This notebook follows a computed minibinder of 83 residues, a small helical protein, posed against an HTH cro/C1-type domain-containing protein. The target chain may be a single domain of the full protein. Helix-turn-helix domains of this family typically bind DNA.

Target sequence: MIKLTRLKEMIAEKGQTYKKCAAVIHVSPQTFTKKMHGSSMFGIEEANNLGDFLGMTGKEKIDIFLS

Starting binder sequence: SKRPAYEIFGKLEEILKQVELTDDQKRAFKDHARLIAKAKGDSNALFIVVMAINFFAANAGFSPEQKRLGDEYKATIRRIVNQ

The two are predicted to dock like this:
């Protein structure tokens, strides 16, 4: 799991939408919503690319995706 | 420098030599290696290594000792990125 609430907050803080995030990682908005509810996991490239899009450092990626 | 990421990824590779990987898992290892090489900065490369450890520990039939080693490698990464 883990810090999906923090990820949601970061998306909002960066002025982004689930639709844009879904497009960045090449999934449907419905699939992205499942991932944000913990119903589906982020793949390695999905997590990395989303983190880059949101301006995360590698430390932030570790803290958010792999806590 | 990305040297710690490559060193720890090499330790994961040593574990994986002891297990029977599927063709998909062999491709996944190459994909993680590619992502480490493309990563910008050491903490991004270390992120990819933690992702790799979790993926193979979950999917490659690790023994209890191999799982403990994976956990130790992740703890080492967390110390490095928190310095």
């Amino acid at each position: 799991m883990i810090k999906l609430t923090r990820l949601k907050e970061m998306i909002a803080e960066k002025g982004q939408t689930y639709k844009k995030c879904a497009a960045v990682i090449h999934v449907s908005p419905q699939t992205f919503t499942k991932k944000m509810h913990g119903s589906s996991m982020f793949g390695i490239e999905e997590a990395n690319n989303l983190g880059d899009f949101l301006g995360m450092t590698g430390k932030e990626k570790i803290d958010i995706f792999l806590s | 420098s990305k040297r710690p990421a490559y060193e720890i990824f090499g330790k994961l590779e040593e574990i994986l030599k002891q297990v029977e990987l599927t063709d998909d898992q062999k491709r996944a290892f190459k994909d993680h290696a590619r992502l480490i090489a493309k990563a910008k900065g050491d903490s991004n490369a270390l992120f990819i290594v933690v992702m790799a450890i979790n993926f193979f520990a979950a999917n490659a039939g690790f023994s209890p000792e191999q799982k403990r080693l994976g956990d130790e490698y992740k703890a080492t990464i967390r110390r490095i990125v928190n310095q």

Nothing here was measured at the bench: the poses and the effects of every mutation came out of a structure prediction model. Whether any of these designs binds in reality is unknown.

In the starting pose, the binder met the target mainly through its helix 3, with helices 2 and 4 on either side. The middle of the contact was nonpolar. Binder F47 lay against target N48, K61, I62, F65 and L66, binder I48 against I44 and N48, binder M51 against I44 and L66, and binder V50 against L66. From helix 2, binder L35 covered I44 and E45, while binder R34 formed a salt bridge with E45. From helix 4, binder V81 rested on K59 and I62.

Polar contacts ringed this core. Binder S43 hydrogen-bonded to the backbone of target G58, binder N44 to K61, binder R78 to the backbone of L66, and binder N82 to K59. The target surface was thus a greasy patch (I44, I62, F65, L66) edged by lysines on one side and by E45 on another. This starting design was the first reference.

The first design carried S43D/N82S, one mutation in helix 3 and one in helix 4. Under S43D/N82S, the predicted affinity of this binder moved downward, by a plain margin. S43 had hydrogen-bonded to the backbone of G58; D43 still lay against G58 but without that bond. N82 had hydrogen-bonded to K59, and the shorter S82 only grazed it. Two polar contacts were gone, which probably accounts for the drop, though the pair does not show which mattered more. The reference was kept.

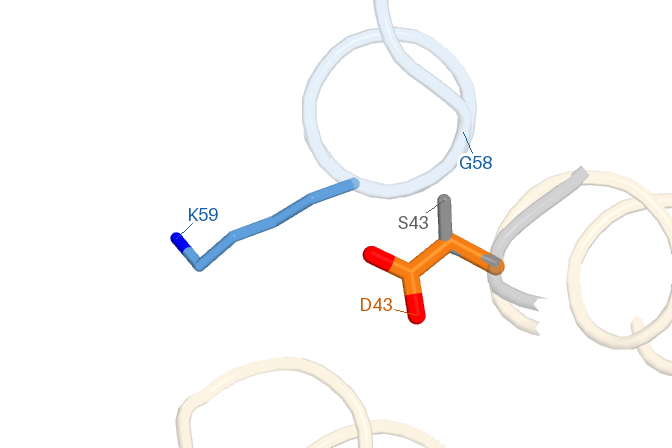
Close-up of S43D, with the old side chain in gray, the new one in orange and target residues G58 and K59 in blue. Here and below, any dashes link polar atoms that lie close in one sampled model; the description keeps to bonds found in a majority of the models.

Next came F47K, in the middle of helix 3. Following F47K, this binder was predicted to bind the target far more weakly. F47 had touched more of the target than any other binder residue, reaching N48, K61, I62, F65 and L66. The model could not place K47 with any confidence, so no new contacts can be read. A likely reason is that lysine brings a positive charge to a nonpolar patch that also has the target's own K61 beside it. The starting design remained the reference.

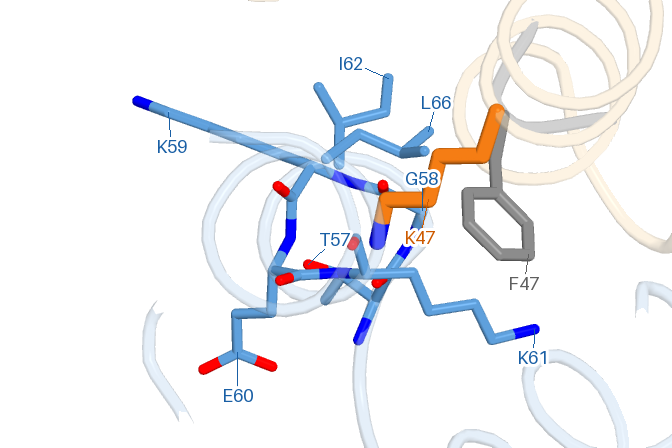
Close-up of F47K, the variant laid onto the earlier design's pose, with target residues T57, G58, K59, E60, K61, I62 and L66.

The following design changed V50, also in helix 3, to phenylalanine. Of the two, the reference and the V50F variant, the better predicted binder of the target was the variant, by a plain margin. V50 had rested on L66 alone; F50 covered both I62 and L66. The larger nonpolar side chain probably buried more of the target's greasy surface. V50F was carried forward as the new reference.

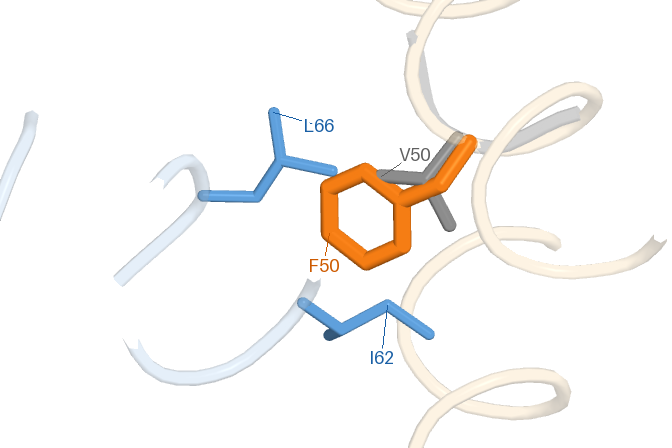
Close-up of V50F, with target residues I62 and L66.

P4A/S43D was then built on the V50F design, pairing a helix 1 position with the helix 3 position seen earlier. It was binding to the target that was assessed for the P4A/S43D variant, and it was predicted to bind much less strongly than the reference. Position 4 had no steady contact with the target before or after. At position 43, the hydrogen bond to the backbone of G58 was lost again, while D43 stayed against G58. That loss may explain part of the fall, but the contacts say nothing about what P4A did. The reference did not change.

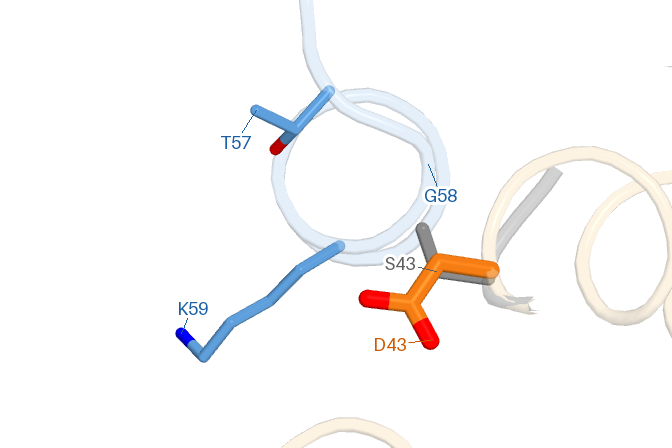
Close-up of S43D from the P4A/S43D design, with target residues T57, G58 and K59.

N44D/L46D placed two acids in helix 3. Under N44D/L46D, the predicted affinity moved downward by a large margin. N44 had hydrogen-bonded to K61; D44 made a salt bridge with K61 but also sat near D52, which carries the same negative charge. L46 had only brushed I62, and D46 did no more. Elsewhere, binder I48 lost its contact with I44. Repulsion from D52 may have offset the attraction to K61, but the two mutations were not separated. The V50F design stayed as the reference.

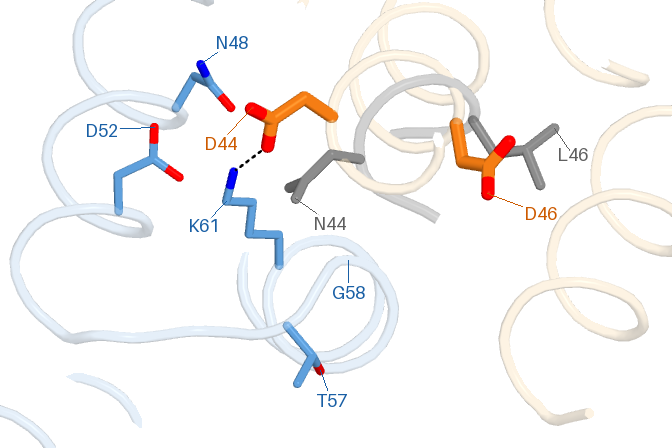
Close-up of N44D and L46D, with target residues N48, D52, T57, G58 and K61.

S43D was then tried by itself on the same reference. Following S43D, this binder was predicted to bind the target more weakly, a plain loss. S43 had both touched G58 and hydrogen-bonded to its backbone; D43 kept the touch and lost the bond, which is the likely cause. The fall was smaller than with P4A/S43D, which suggests that P4A added a cost of its own, although position 4 never met the target. The reference was unchanged.

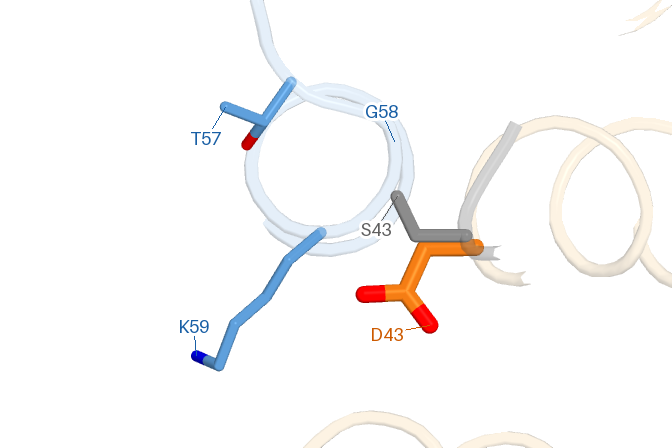
Close-up of S43D as a single mutation, with target residues T57, G58 and K59.

Helix 4 was changed at two positions in R78K/V81E. Of the two, the reference and the R78K/V81E variant, the better predicted binder was the reference, by a wide margin. R78 had hydrogen-bonded to the backbone of L66, and V81 had rested on K59 and I62. Neither K78 nor E81 could be placed reliably. Glutamate puts a charge where a nonpolar side chain had covered I62, a probable penalty, even with K59 nearby to attract it. How much each mutation contributed is unknown. The V50F design remained the reference.

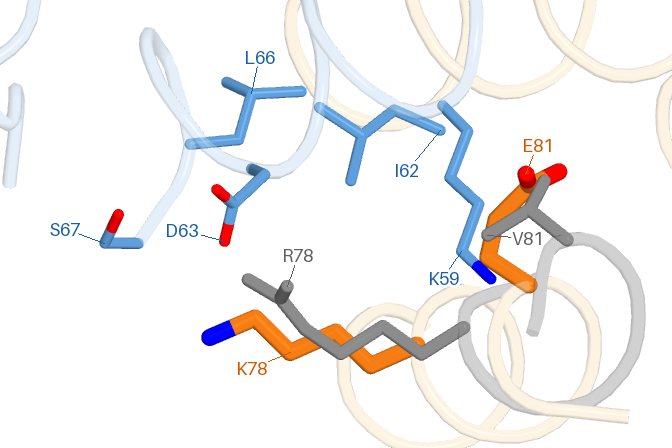
Close-up of V81E and R78K, with target residues K59, I62, D63, L66 and S67.

L35E/M51Q altered one nonpolar residue in helix 2 and another in helix 3. It was binding to the target that was assessed for the L35E/M51Q variant, and it was predicted to bind far less strongly than the reference. L35 had lain on I44 and E45, and M51 on I44 and L66. The replacements had no dependable position in the model. E35 would bring a negative charge towards the target's E45, and Q51 would set a polar group against nonpolar neighbors; either could have hurt. The reference stayed in place.

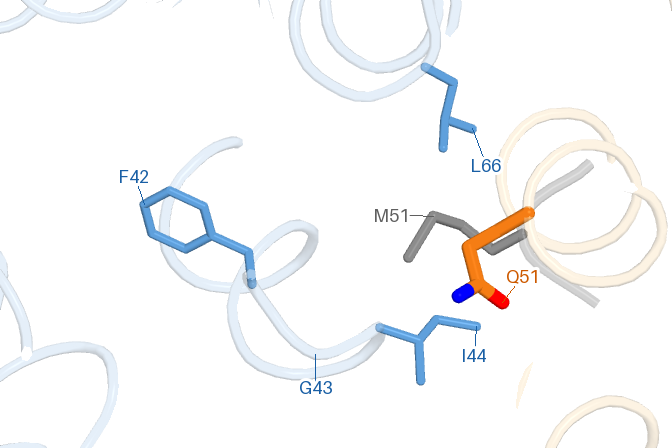
Close-up of M51Q from the L35E/M51Q design, with target residues F42, G43, I44 and L66.

L35Y/I48V again joined helix 2 and helix 3. Under L35Y/I48V, the predicted affinity of this binder moved sharply downward. Y35 kept the contacts of L35 with I44 and E45 and added a hydrogen bond to E45. V48, however, lost the contact of I48 with N48 and only skimmed I44. Binder R78 also gained a salt bridge with D63. The shorter valine may have left I44 less well covered, but since the two mutations came together this is only a suggestion. The reference was retained.

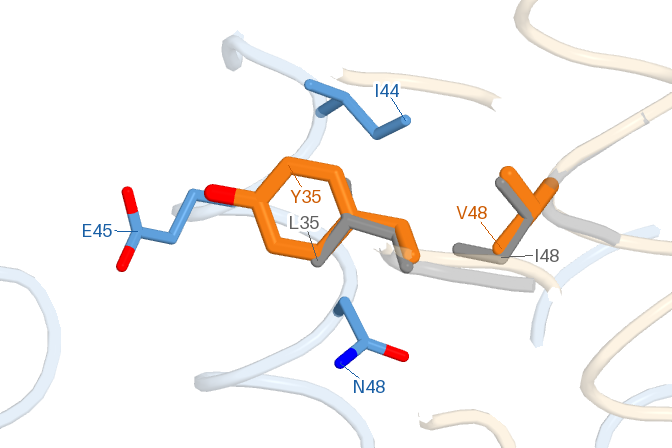
Close-up of L35Y and I48V, with target residues I44, E45 and N48.

R78Y tested a single position in helix 4. Following R78Y, this binder was predicted to bind the target far more weakly. R78 had hydrogen-bonded to the backbone of L66; Y78 gave that up and lay against I62 instead. The aromatic contact apparently did not make up for the lost hydrogen bond. The V50F design was still the reference.

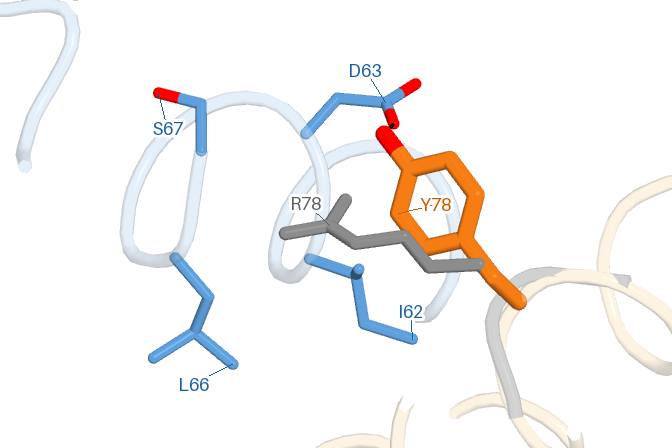
Close-up of R78Y, with target residues I62, D63, L66 and S67.

One position earlier in helix 4, I77 was changed to lysine. Of the two, the reference and the I77K variant, the better predicted binder was the reference, again by a wide margin. I77 had made only light contact with I62, and K77 could not be placed with confidence. A charge beside nonpolar I62 is unfavorable, but so slight an original contact does not fully explain so large a fall. The reference did not move.

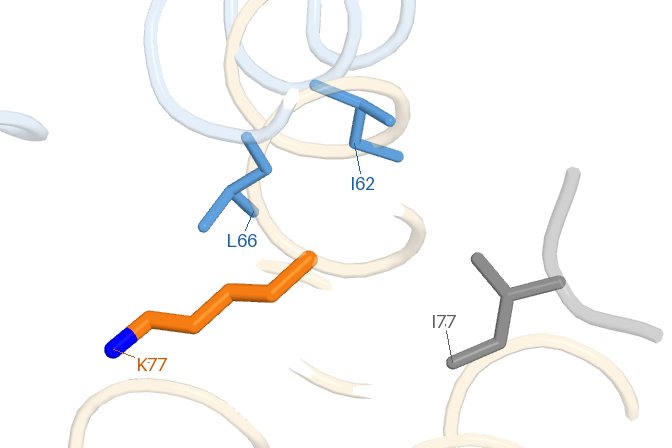
Close-up of I77K, the variant laid onto the earlier design's pose, with target residues I62 and L66.

F50W/R78V changed the phenylalanine gained earlier in helix 3, together with the helix 4 arginine. It was binding to the target that was assessed for the F50W/R78V variant, and it was predicted to bind much less strongly than the reference. F50 had covered I62 and L66, and R78 had hydrogen-bonded to the backbone of L66; neither W50 nor V78 had a trustworthy position. Valine's side chain cannot form that hydrogen bond, and R78Y alone had also been costly, so V78 probably contributed. The effect of W50 cannot be separated. The reference was kept.

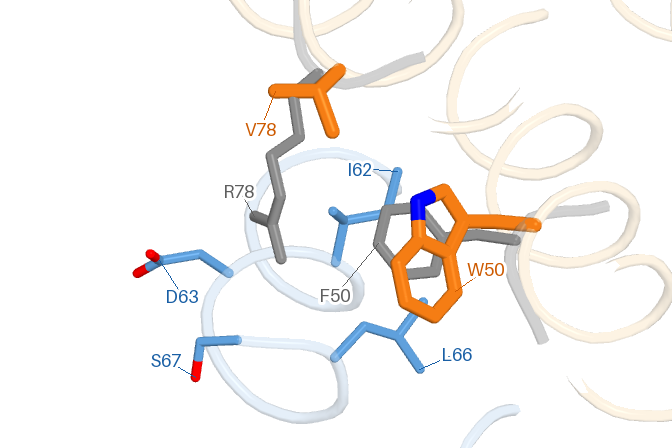
Close-up of F50W and R78V, with target residues I62, D63, L66 and S67.

F50N then changed position 50 alone. Under F50N, the predicted affinity of this binder did not clearly move. F50 had rested on I62 and L66, while the smaller, polar N50 reached only L66. At the same time, binder R78 came to lie on I62 and formed a salt bridge with D63. Those gains may have balanced the lost aromatic contact. With no improvement, the V50F design stayed as the reference.

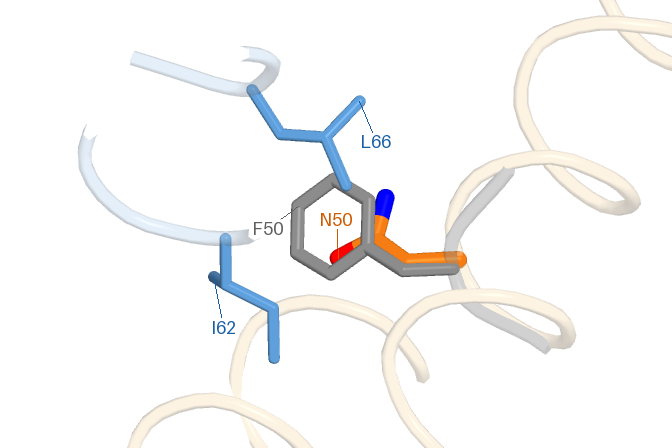
Close-up of F50N, with target residues I62 and L66.

D23P/M51G paired a position early in helix 2 with one in helix 3. Following D23P/M51G, this binder was predicted to bind the target more strongly, a plain gain. Position 23 had no steady target contact in either design. M51 had lain on I44 and L66, and G51, with no side chain to offer, only grazed them. Contacts also shifted elsewhere: binder K38 formed a salt bridge with E45, and N44 touched N48 and hydrogen-bonded to D52, while L35 lost I44 and S43 lost both its hydrogen bond and its close contact with G58. The smaller residue may have let the helices settle differently, but the contacts do not settle the matter, and neither mutation can be credited alone. This design, with V50F, D23P and M51G, became the reference.

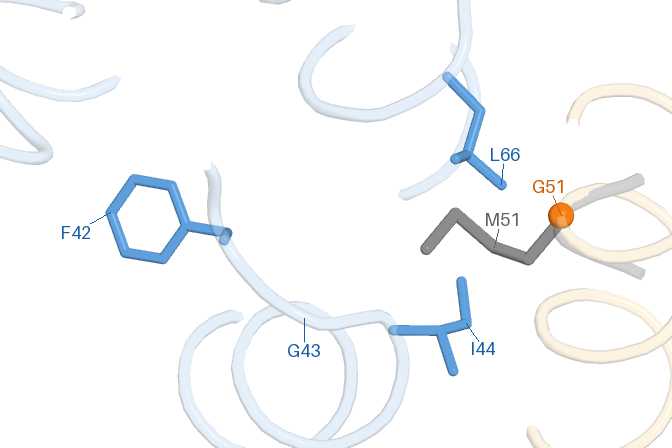
Close-up of M51G from the D23P/M51G design, with target residues F42, G43, I44 and L66.

S43D/F50K followed on that design, both mutations in helix 3. Of the two, the reference and the S43D/F50K variant, the better predicted binder of the target was the variant, by a plain margin. S43 had only brushed G58 in this reference; D43 lay against G58 and hydrogen-bonded to the backbone of both G58 and K59. F50 had covered I62 and L66; K50 stayed on L66 and hydrogen-bonded to its backbone. Binder H32 and I48 gained contact with I44, and I48 also with N48, while the K38 salt bridge with E45 and N44's contacts with N48 and D52 were lost. The new polar bonds probably helped, though the share of each mutation is unknown. S43D/F50K was carried forward.

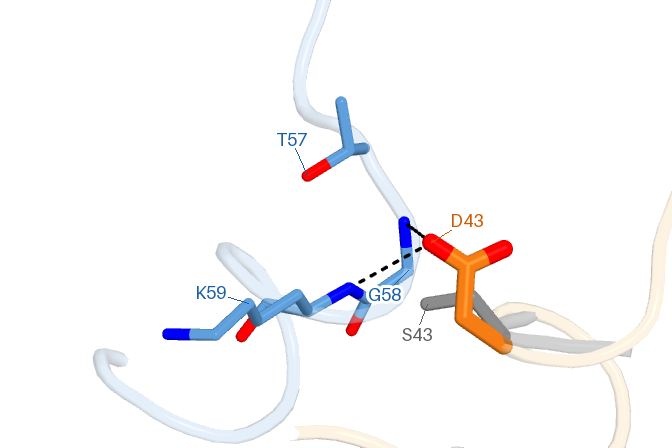
Close-up of S43D from the S43D/F50K design, the old binder laid onto the new pose, with target residues T57, G58 and K59.

H32F/K50A changed helix 2 and helix 3 in the new reference. It was binding to the target that was assessed for the H32F/K50A variant, and it was predicted to bind less strongly than the reference, by a plain margin. F32 still lay on I44, as H32 had. A50 lost the hydrogen bond to the backbone of L66 and hardly reached that residue. D43 lost its hydrogen bonds to G58 and K59, and I48 lost I44, although R78 gained a hydrogen bond to the backbone of L66. Alanine is too short and nonpolar to replace lysine's bond, a probable part of the loss. The reference held.

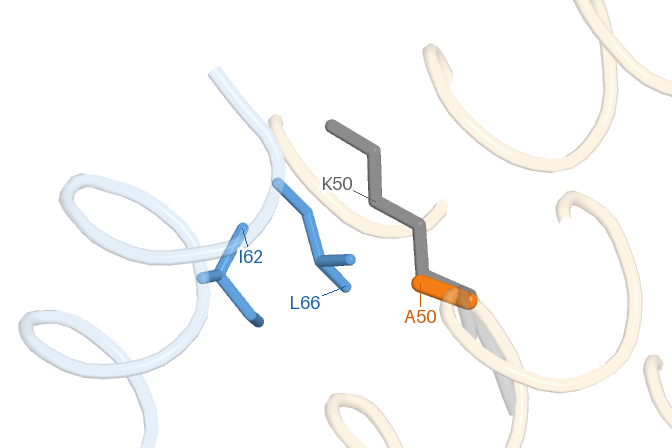
Close-up of K50A from the H32F/K50A design, with target residues I62 and L66.

R34A/L46R was made on the same reference, in helices 2 and 3. Under R34A/L46R, the predicted affinity of this binder moved downward by a large margin. By this stage R34 no longer had a steady target contact, and neither did A34. R46 only brushed I62, as L46 had. D43 lost its backbone hydrogen bonds and K50 lost the one to L66, while L35 gained I44, D43 gained K59 and K50 gained I62. A charge beside I62 may have disturbed the fit, but the pair leaves this open. The reference was unchanged.

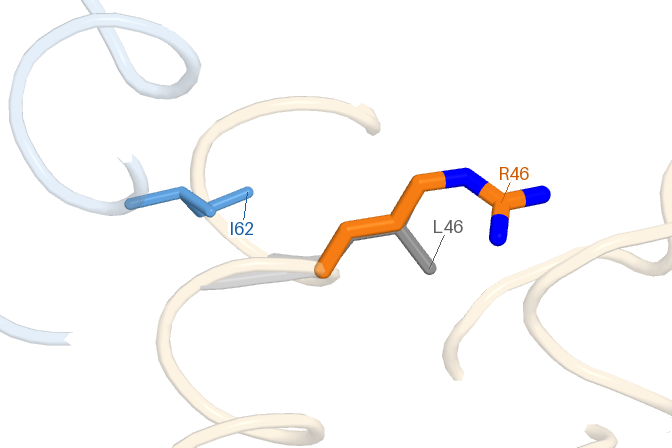
Close-up of L46R from the R34A/L46R design, with target residue I62.

The best design overall was therefore the one carrying D23P, S43D, V50K and M51G relative to the start, with a predicted gain in binding that was large.

Final binder sequence: SKRPAYEIFGKLEEILKQVELTPDQKRAFKDHARLIAKAKGDDNALFIVKGAINFFAANAGFSPEQKRLGDEYKATIRRIVNQ

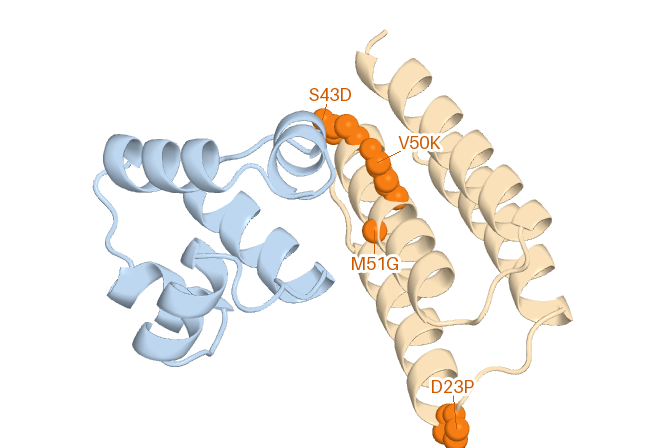
The whole final complex, with the target in pale blue, the binder in pale orange and the side chains that differ from the start as orange spheres.

In its confidently predicted interface, binder F47 reached I44, A47, N48, K61, I62, F65 and L66, with I48 on I44 and N48, H32 on I44, L35 on E45 and V81 on I62. D43 held the backbone of G58 and K59, K50 held the backbone of L66, and N44 hydrogen-bonded to K61.

For this target, the predictions favor a large nonpolar side chain at binder position 47, over the patch formed by I44, I62, F65 and L66; lysine there was very costly. They also lean towards keeping the nonpolar residues at 35, 48 and 81, but those were changed only in pairs, so the advice is softer. Position 77 did not tolerate lysine, and acid or arginine at 46 appeared only in designs that fell far.

Around that core, the predictions favor side chains that can hydrogen-bond to the target's exposed backbone. Position 50 was flexible: phenylalanine improved on valine, asparagine roughly matched phenylalanine, and lysine was in the best design. At 43 the setting mattered: aspartate lowered predicted binding when it lost the bond to G58, and belonged to a gain when it bonded to both G58 and K59. Asparagine at 44 is worth keeping, with doubt, since aspartate there was tried only alongside L46D. Arginine at 78 looked important in the V50F design, yet it makes no steady contact in the final one, where it has not been tested.

What the predictions advise against is a charge set against I62 or the nonpolar patch, and an acid facing E45 or D52. They also caution against judging a mutation by its own contacts alone: D23P/M51G improved the prediction while giving up a nonpolar contact, and its benefit remains unexplained.